Designing a minibinder against a putative pre-16S rRNA nuclease

The target is a putative pre-16S rRNA nuclease from Abyssibacter, and the sequence used here may be just one domain of it.

Target sequence: MPDTPDSPARSPAEHLQDRPAGVYLAFDYGSLRIGVAVGDTVSRQPKPIATIDNQTKQRWSQIAELLAAWQPVGLVVGVPLTLDDQRQPMTEAAERFCRRLKGRYHLPVYPAEERMTSLEADLTPVAGQSRDAVAAAHILSDWLGRD

Starting binder, 72 residues: QSSSSEELREVKAELERMQQRIEKKMEKLARLAGKDPDRAQKLARMLIYLIEMYHEIYRKFERLESSSSSSQ

Predicted complex (target, then binder):
Amino acid sequence: MPDTPDSPARSPAEHLQDRPAGVYLAFDYGSLRIGVAVGDTVSRQPKPIATIDNQTKQRWSQIAELLAAWQPVGLVVGVPLTLDDQRQPMTEAAERFCRRLKGRYHLPVYPAEERMTSLEADLTPVAGQSRDAVAAAHILSDWLGRD
Amino acid sequence: QSSSSEELREVKAELERMQQRIEKKMEKLARLAGKDPDRAQKLARMLIYLIEMYHEIYRKFERLESSSSSSQ
Repeated sequence: MPDTPDSPARSPAEHLQDRPAGVYLAFDYGSLRIGVAVGDTVSRQPKPIATIDNQTKQRWSQIAELLAAWQPVGLVVGVPLTLDDQRQPMTEAAERFCRRLKGRYHLPVYPAEERMTSLEADLTPVAGQSRDAVAAAHILSDWLGRD
Repeated sequence: QSSSSEELREVKAELERMQQRIEKKMEKLARLAGKDPDRAQKLARMLIYLIEMYHEIYRKFERLESSSSSSQ
């Protein structure tokens, strides 16, 4: 698997590991549901692919099935933050989810911090699964465009 | 020039990786056919997404190749 070792400077604000080229899964973690999207570092056109019920034990087997099927090179998790860096209740939950993913699957996990003031008011729910998965696709699109 | 060359190499490498991934999944689908229809259907749906990704990467390859030939 070719590496993209040409990460330039590691800025102090960047914990950043090399971002290997390939397929990524992204998660929009919520207390009730987890939205999932898939994307590729070259095409950079993420697509929503699943919504997982976060209230059942089956959530972890569903995540494992997605990982086995897609064999991503890394995972992305949205972590909501306000513009003034205030944390929200879901911030801690998303960070804990990152740690659980890293501990269970030993893949690189990238928190995608989003500055939030009242931006969640702009996220209009559509019917069910597609909203959560669409949000995950937005998270991945933004993260892939970062460079 | 090296930036453009490097991007083209990266796109070609990703096409090859995606083709190999699709090929492996196609072989698995052939083995599952008639034995595990539920898993075969899930795999077929995933193959549709992979082929779509391949197509988008290929369109990027075409754009880079066209740009390379015109700008030298």

The site takes in the target's strand residues V23, V38, G39, D40, K47, P48 and I49, helical residues A69 and W70, and loop residues A21, G22, V42, S43, Q45 and Q71. The binder meets it with two helices. The structures are computed, not measured, so every effect on binding is a prediction. Each design changes the parent sequence, meaning the best binder so far, and is compared with it.

In the starting binder, M18K is predicted to reduce binding. M18, on the first helix, only grazes the target's V23, yet with lysine there the complex cannot be modeled with confidence. A charge may be hard to accommodate beside that valine, or the methionine may support the binder's own fold. M18 stays.

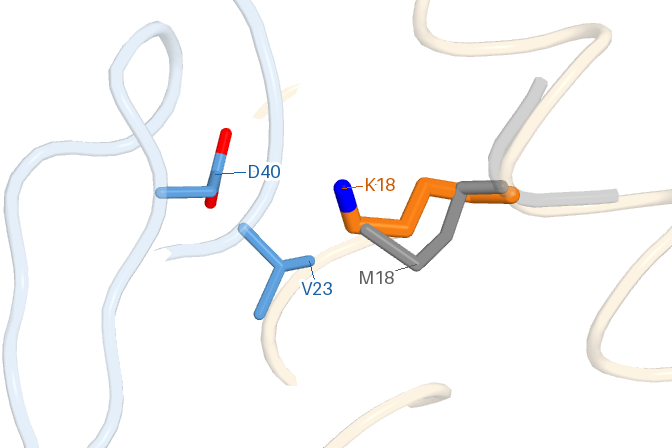
M18K beside the target's V23 and D40, with the old side chain in gray, the new one in orange and target residues in blue. Here and below, any dashes link polar atoms that lie close in one sampled model; the description keeps to bonds found in a majority of the models.

For binding to the target, E14L is predicted to be beneficial. The glutamate, also on the first helix, lies against the target's V42 but brings its negative charge close to D40. Leucine has no charge and rests on the target's G22. Relief of that repulsion probably outweighs the loss of a hydrogen bond from the binder's R21 to the backbone of the target's Q71. E14L enters the parent sequence.

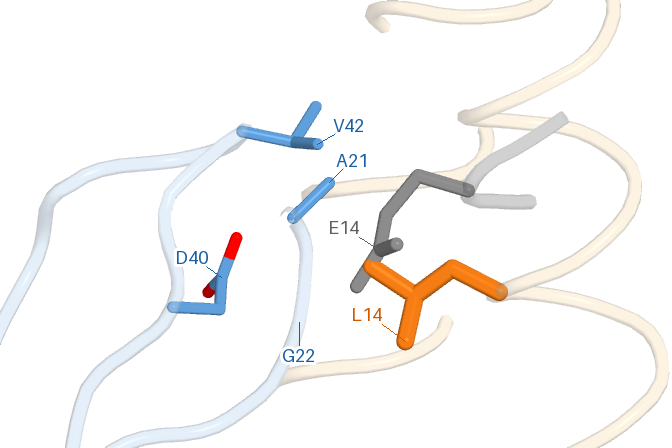
E14L with the target's A21, G22, D40 and V42.

When K25Q and M53L are introduced together, predicted binding is greatly weakened. K25, on the first helix, lies against the target's A69 and hydrogen-bonds to its backbone, whereas glutamine merely brushes A68. M53, on the second helix, lies across the target's V38, G39 and D40, while the shorter, branched leucine makes only glancing contacts. Both positions lose their hold, so the blame cannot be divided, and neither change is kept.

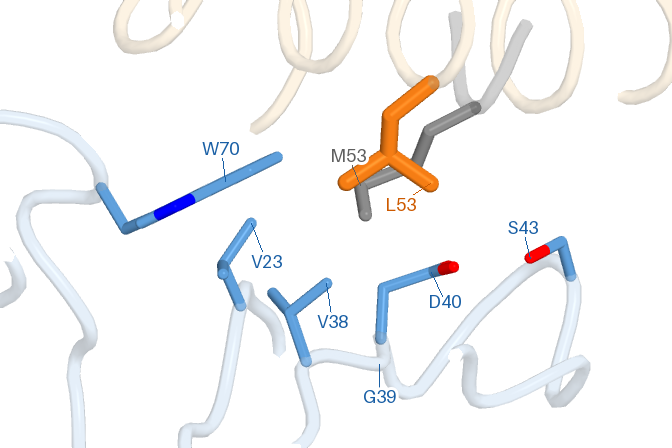
M53L with the target's V23, V38, G39, D40, S43 and W70.

The pair L14Y and E56D comes out as unfavorable for predicted binding. Tyrosine keeps the leucine's contact with the target's G22 and extends to D40. On the second helix, E56 rests against the target's Q45, but aspartate, a carbon shorter, only skims S43 and Q45. The cost could lie in a bulky ring beside D40, in the reduced reach at position 56, or in both. The parent sequence stands.

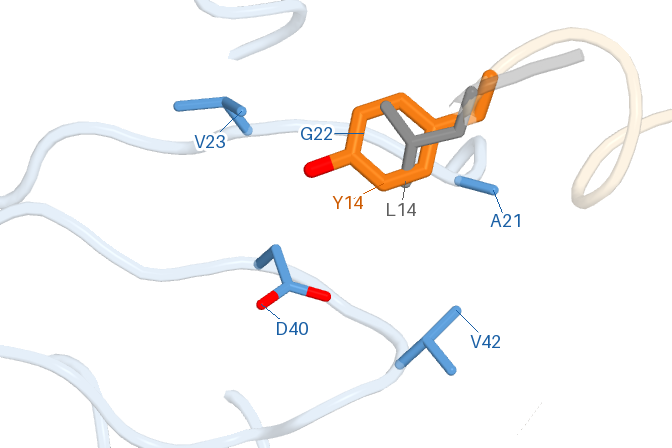
L14Y with the target's A21, G22, V23, D40 and V42.

Together, K42R and L50M boost predicted binding. Both are on the second helix, where the binder's position 42 makes no lasting target contact with either side chain. L50 touches the target's W70, and the longer, more flexible methionine reaches A69 as well. The binder's M53 also gains contact with W70, though its K25 loses the hydrogen bond to A69. Better packing around the tryptophan is a plausible explanation, but the two changes are not tested separately. Both are carried forward.

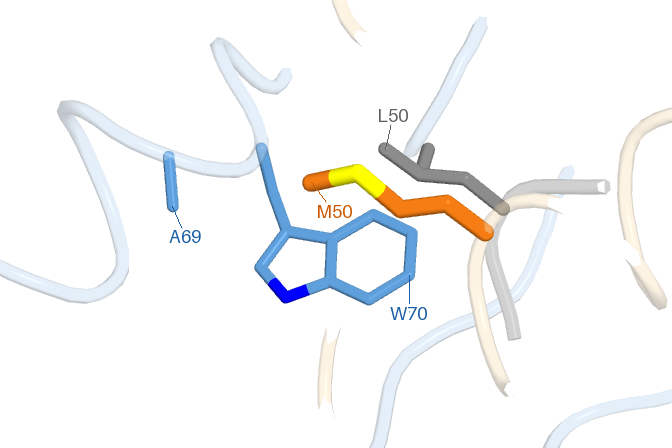
L50M with the target's A69 and W70.

M53F is predicted to be very harmful to binding. The methionine now fits against the target's V38, G39, D40 and W70, and replacing it with phenylalanine leaves no reliable model of the complex. Considering the earlier design with leucine here too, I suspect this space needs a slender chain that can bend, and that being hydrophobic is not enough. M53 is retained.

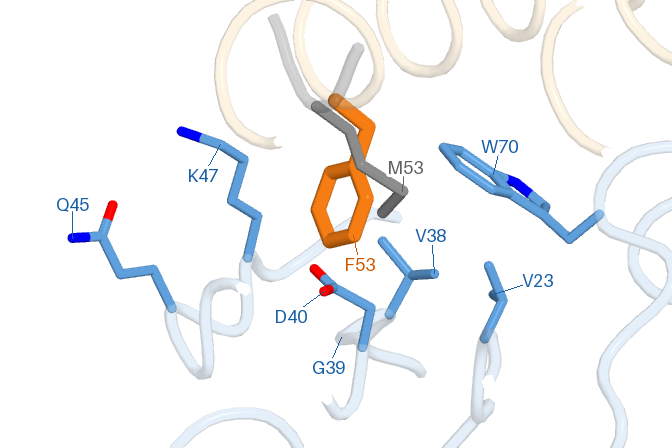
M53F with the target's V23, V38, G39, D40, Q45, K47 and W70.

With L14S, predicted binding is essentially unchanged. Leucine covers the target's G22 and V42, while serine hardly reaches V42. Elsewhere, the binder's K25 and K60 gain hydrogen bonds to the target's backbone and its R42 pairs with the target's E65, which may compensate. Still, the tie suggests that the earlier gain at position 14 owes more to removing the acid than to leucine's packing. The parent sequence keeps L14.

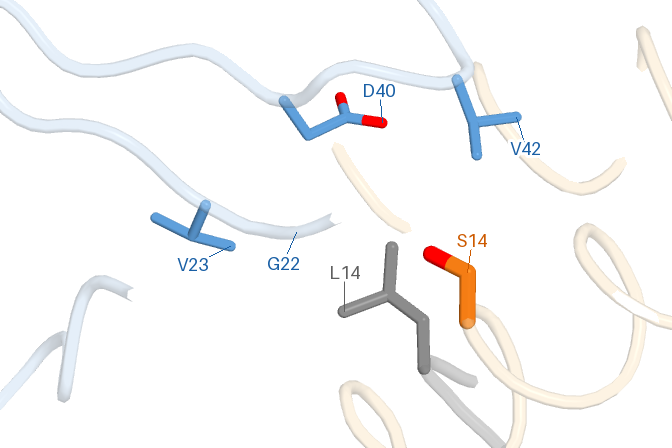
L14S with the target's G22, V23, D40 and V42.

For R17Y, the binding prediction is unfavorable. The arginine, on the first helix, makes only light contact with the target's A21. Tyrosine forms a hydrogen bond to the backbone of the target's Q71, and the binder's R21 gains bonds to the backbone of A68 and A69. These added contacts do not explain the decline, and the change is dropped.

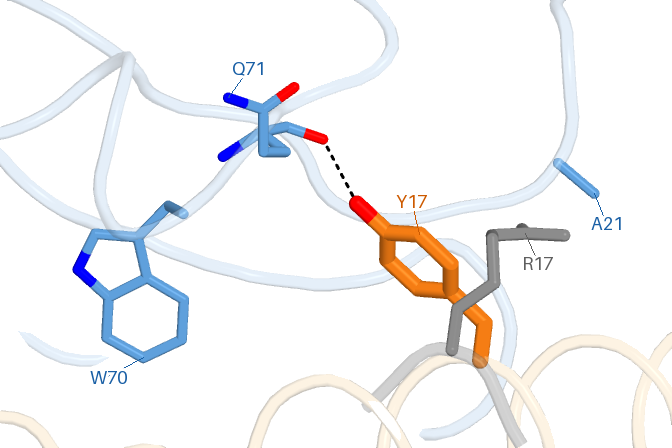
R17Y with the target's A21, W70 and Q71.

One turn along the same helix, R21Y reduces predicted binding. Arginine donates a hydrogen bond to the backbone of the target's W70. Tyrosine bonds to the backbone of A68 instead and leans on Q71, while the binder's K25 and M50 both lose contact with the target's A69. The rigid ring seems to disturb the fit of its neighbors, so R21 stays.

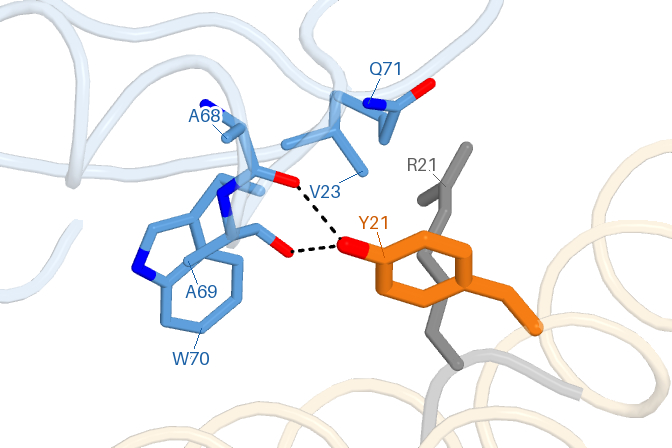
R21Y with the target's V23, A68, A69, W70 and Q71.

E56Y is expected to be harmful to binding. In the current parent sequence, the glutamate only brushes the target's S43. Tyrosine lies against both S43 and Q45, and the binder's E52 gains a salt bridge with the target's K47. More contact again fails to help, perhaps because a negative charge is worth more than a ring this near K47. The change is not kept.

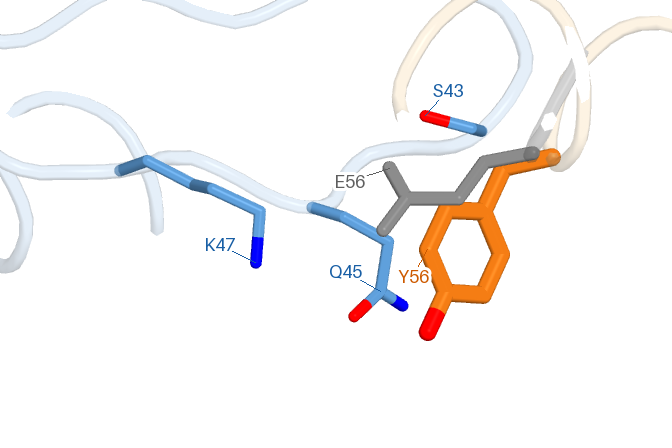
E56Y with the target's S43, Q45 and K47.

When R21Q and E56D go into the parent sequence, predicted binding stays about the same. Glutamine trades the arginine's bond to the target's W70 backbone for one to Q71. Aspartate sits lightly by the target's S43 and Q45 and preserves the negative charge. The binder's E52 gains the salt bridge to K47, while its M50 loses contact with A69. Unless their effects cancel, both changes are tolerated, which casts suspicion on L14Y in the earlier pair with E56D. Neither is adopted.

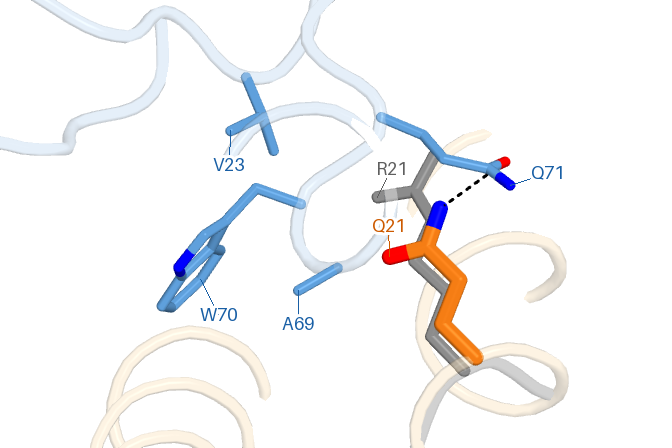
R21Q with the target's V23, A69, W70 and Q71.

The change E52D comes out as neutral for predicted binding. On the second helix, glutamate and aspartate alike just reach the target's K47. The charge is conserved and there is little packing to lose, so the length of the acid appears to matter little. The parent sequence keeps E52.

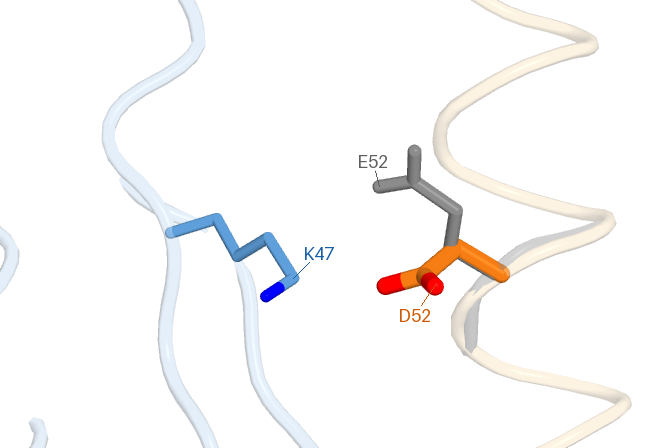
E52D with the target's K47.

In this binder, E56T lowers predicted binding. Threonine sits more closely against the target's S43 than the glutamate does, and the binder's E52 again pairs with K47. Small threonine and large tyrosine both fare worse here, while aspartate appears tolerated, which points to charge more than size. E56 remains.

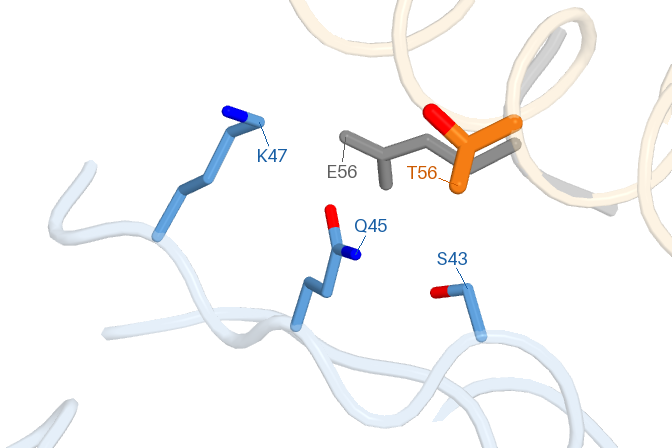
E56T with the target's S43, Q45 and K47.

K60P is predicted to be detrimental to binding. The lysine, farther along the second helix, rests against the target's V42, and proline makes no persistent contact at all. Proline also lacks the backbone NH that a helix uses for hydrogen bonding, so it may distort the binder besides removing that packing. K60 stays.

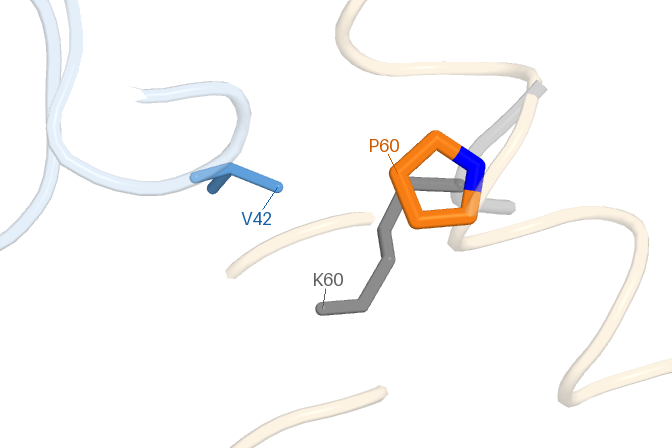
K60P with the target's V42.

When E52K is introduced, predicted binding is weakened. The glutamate's light contact with the target's K47 disappears, and the new lysine finds no steady partner. Since aspartate is tolerated here, the likely cause is the charge reversal, which replaces an attraction to K47 with a repulsion. The change is discarded.

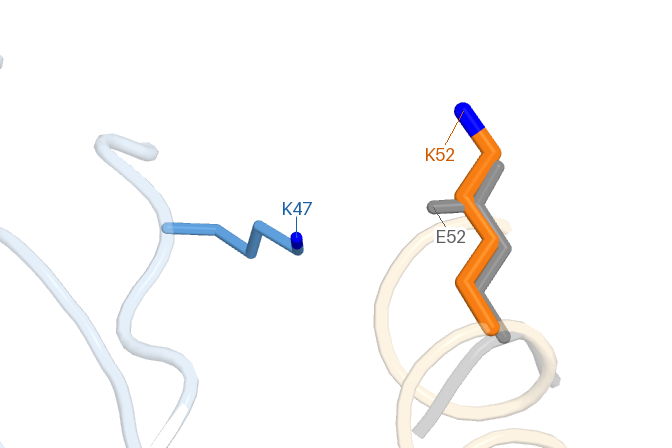
E52K with the target's K47.

For M50F, the predicted effect on binding is unfavorable. Methionine spans the target's A69 and W70, whereas phenylalanine touches only W70, and the binder's M53 loses its own contact with that tryptophan. The binder's K25 regains its hydrogen bond to A69 and E52 its salt bridge to K47, but evidently these are not enough. As with the original leucine, a less adaptable side chain seems to pack less well here. M50 is retained.

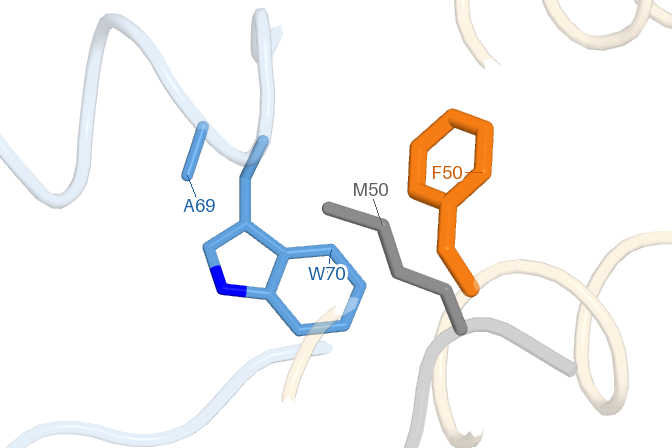
M50F with the target's A69 and W70.

The change Y49I boosts predicted binding. The binder's Y49, on the second helix, lies against the target's K47, I49 and W70 and hydrogen-bonds to Q129. Isoleucine keeps that packing but gives up the hydrogen bond, and the binder's M50 loses contact with A69. The contacts alone do not account for the gain, though a compact aliphatic side chain may sit more comfortably on this hydrophobic patch. Y49I joins the parent sequence.

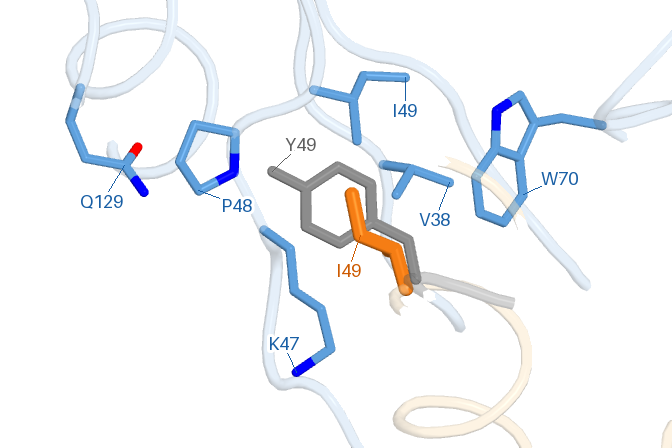
Y49I with the target's V38, K47, P48, I49, W70 and Q129.

The best design overall therefore carries E14L, K42R, Y49I and L50M. It is predicted to bind far better than the starting binder, and its interface is modeled with confidence.

Final sequence: QSSSSEELREVKALLERMQQRIEKKMEKLARLAGKDPDRAQRLARMLIIMIEMYHEIYRKFERLESSSSSSQ

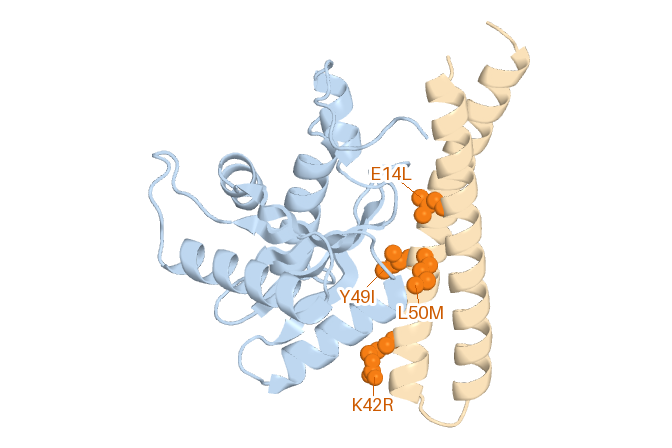
The whole final complex, with the target in pale blue, the binder in pale orange and side chains that differ from the start as orange spheres.

For this target, the predictions favor a core of aliphatic side chains and methionines on the binder's second helix. Its M46, I49, M50 and M53 gather around the target's W70, with M53 extending over V38, G39 and D40. Methionine is the preferred residue tried at 50 and 53, and isoleucine is favored over tyrosine at 49. The binder's V11, I57 and K60 cover the target's V42 and its K25 rests on A69, although V11, M46 and I57 are never varied.

Around that core, the predictions favor a modest, uncharged residue such as leucine or serine at binder position 14, near the target's D40, and acids at 52 and 56, near K47, with which E56 forms a salt bridge in the final model. Position 21 suits a flexible hydrogen-bond donor, arginine or probably glutamine, facing the target's W70 and Q71. They argue against lysine at 18 or 52, proline at 60, threonine at 56, and aromatic rings at 17, 21, 50, 53, 56 and possibly 14, even where a ring adds contacts.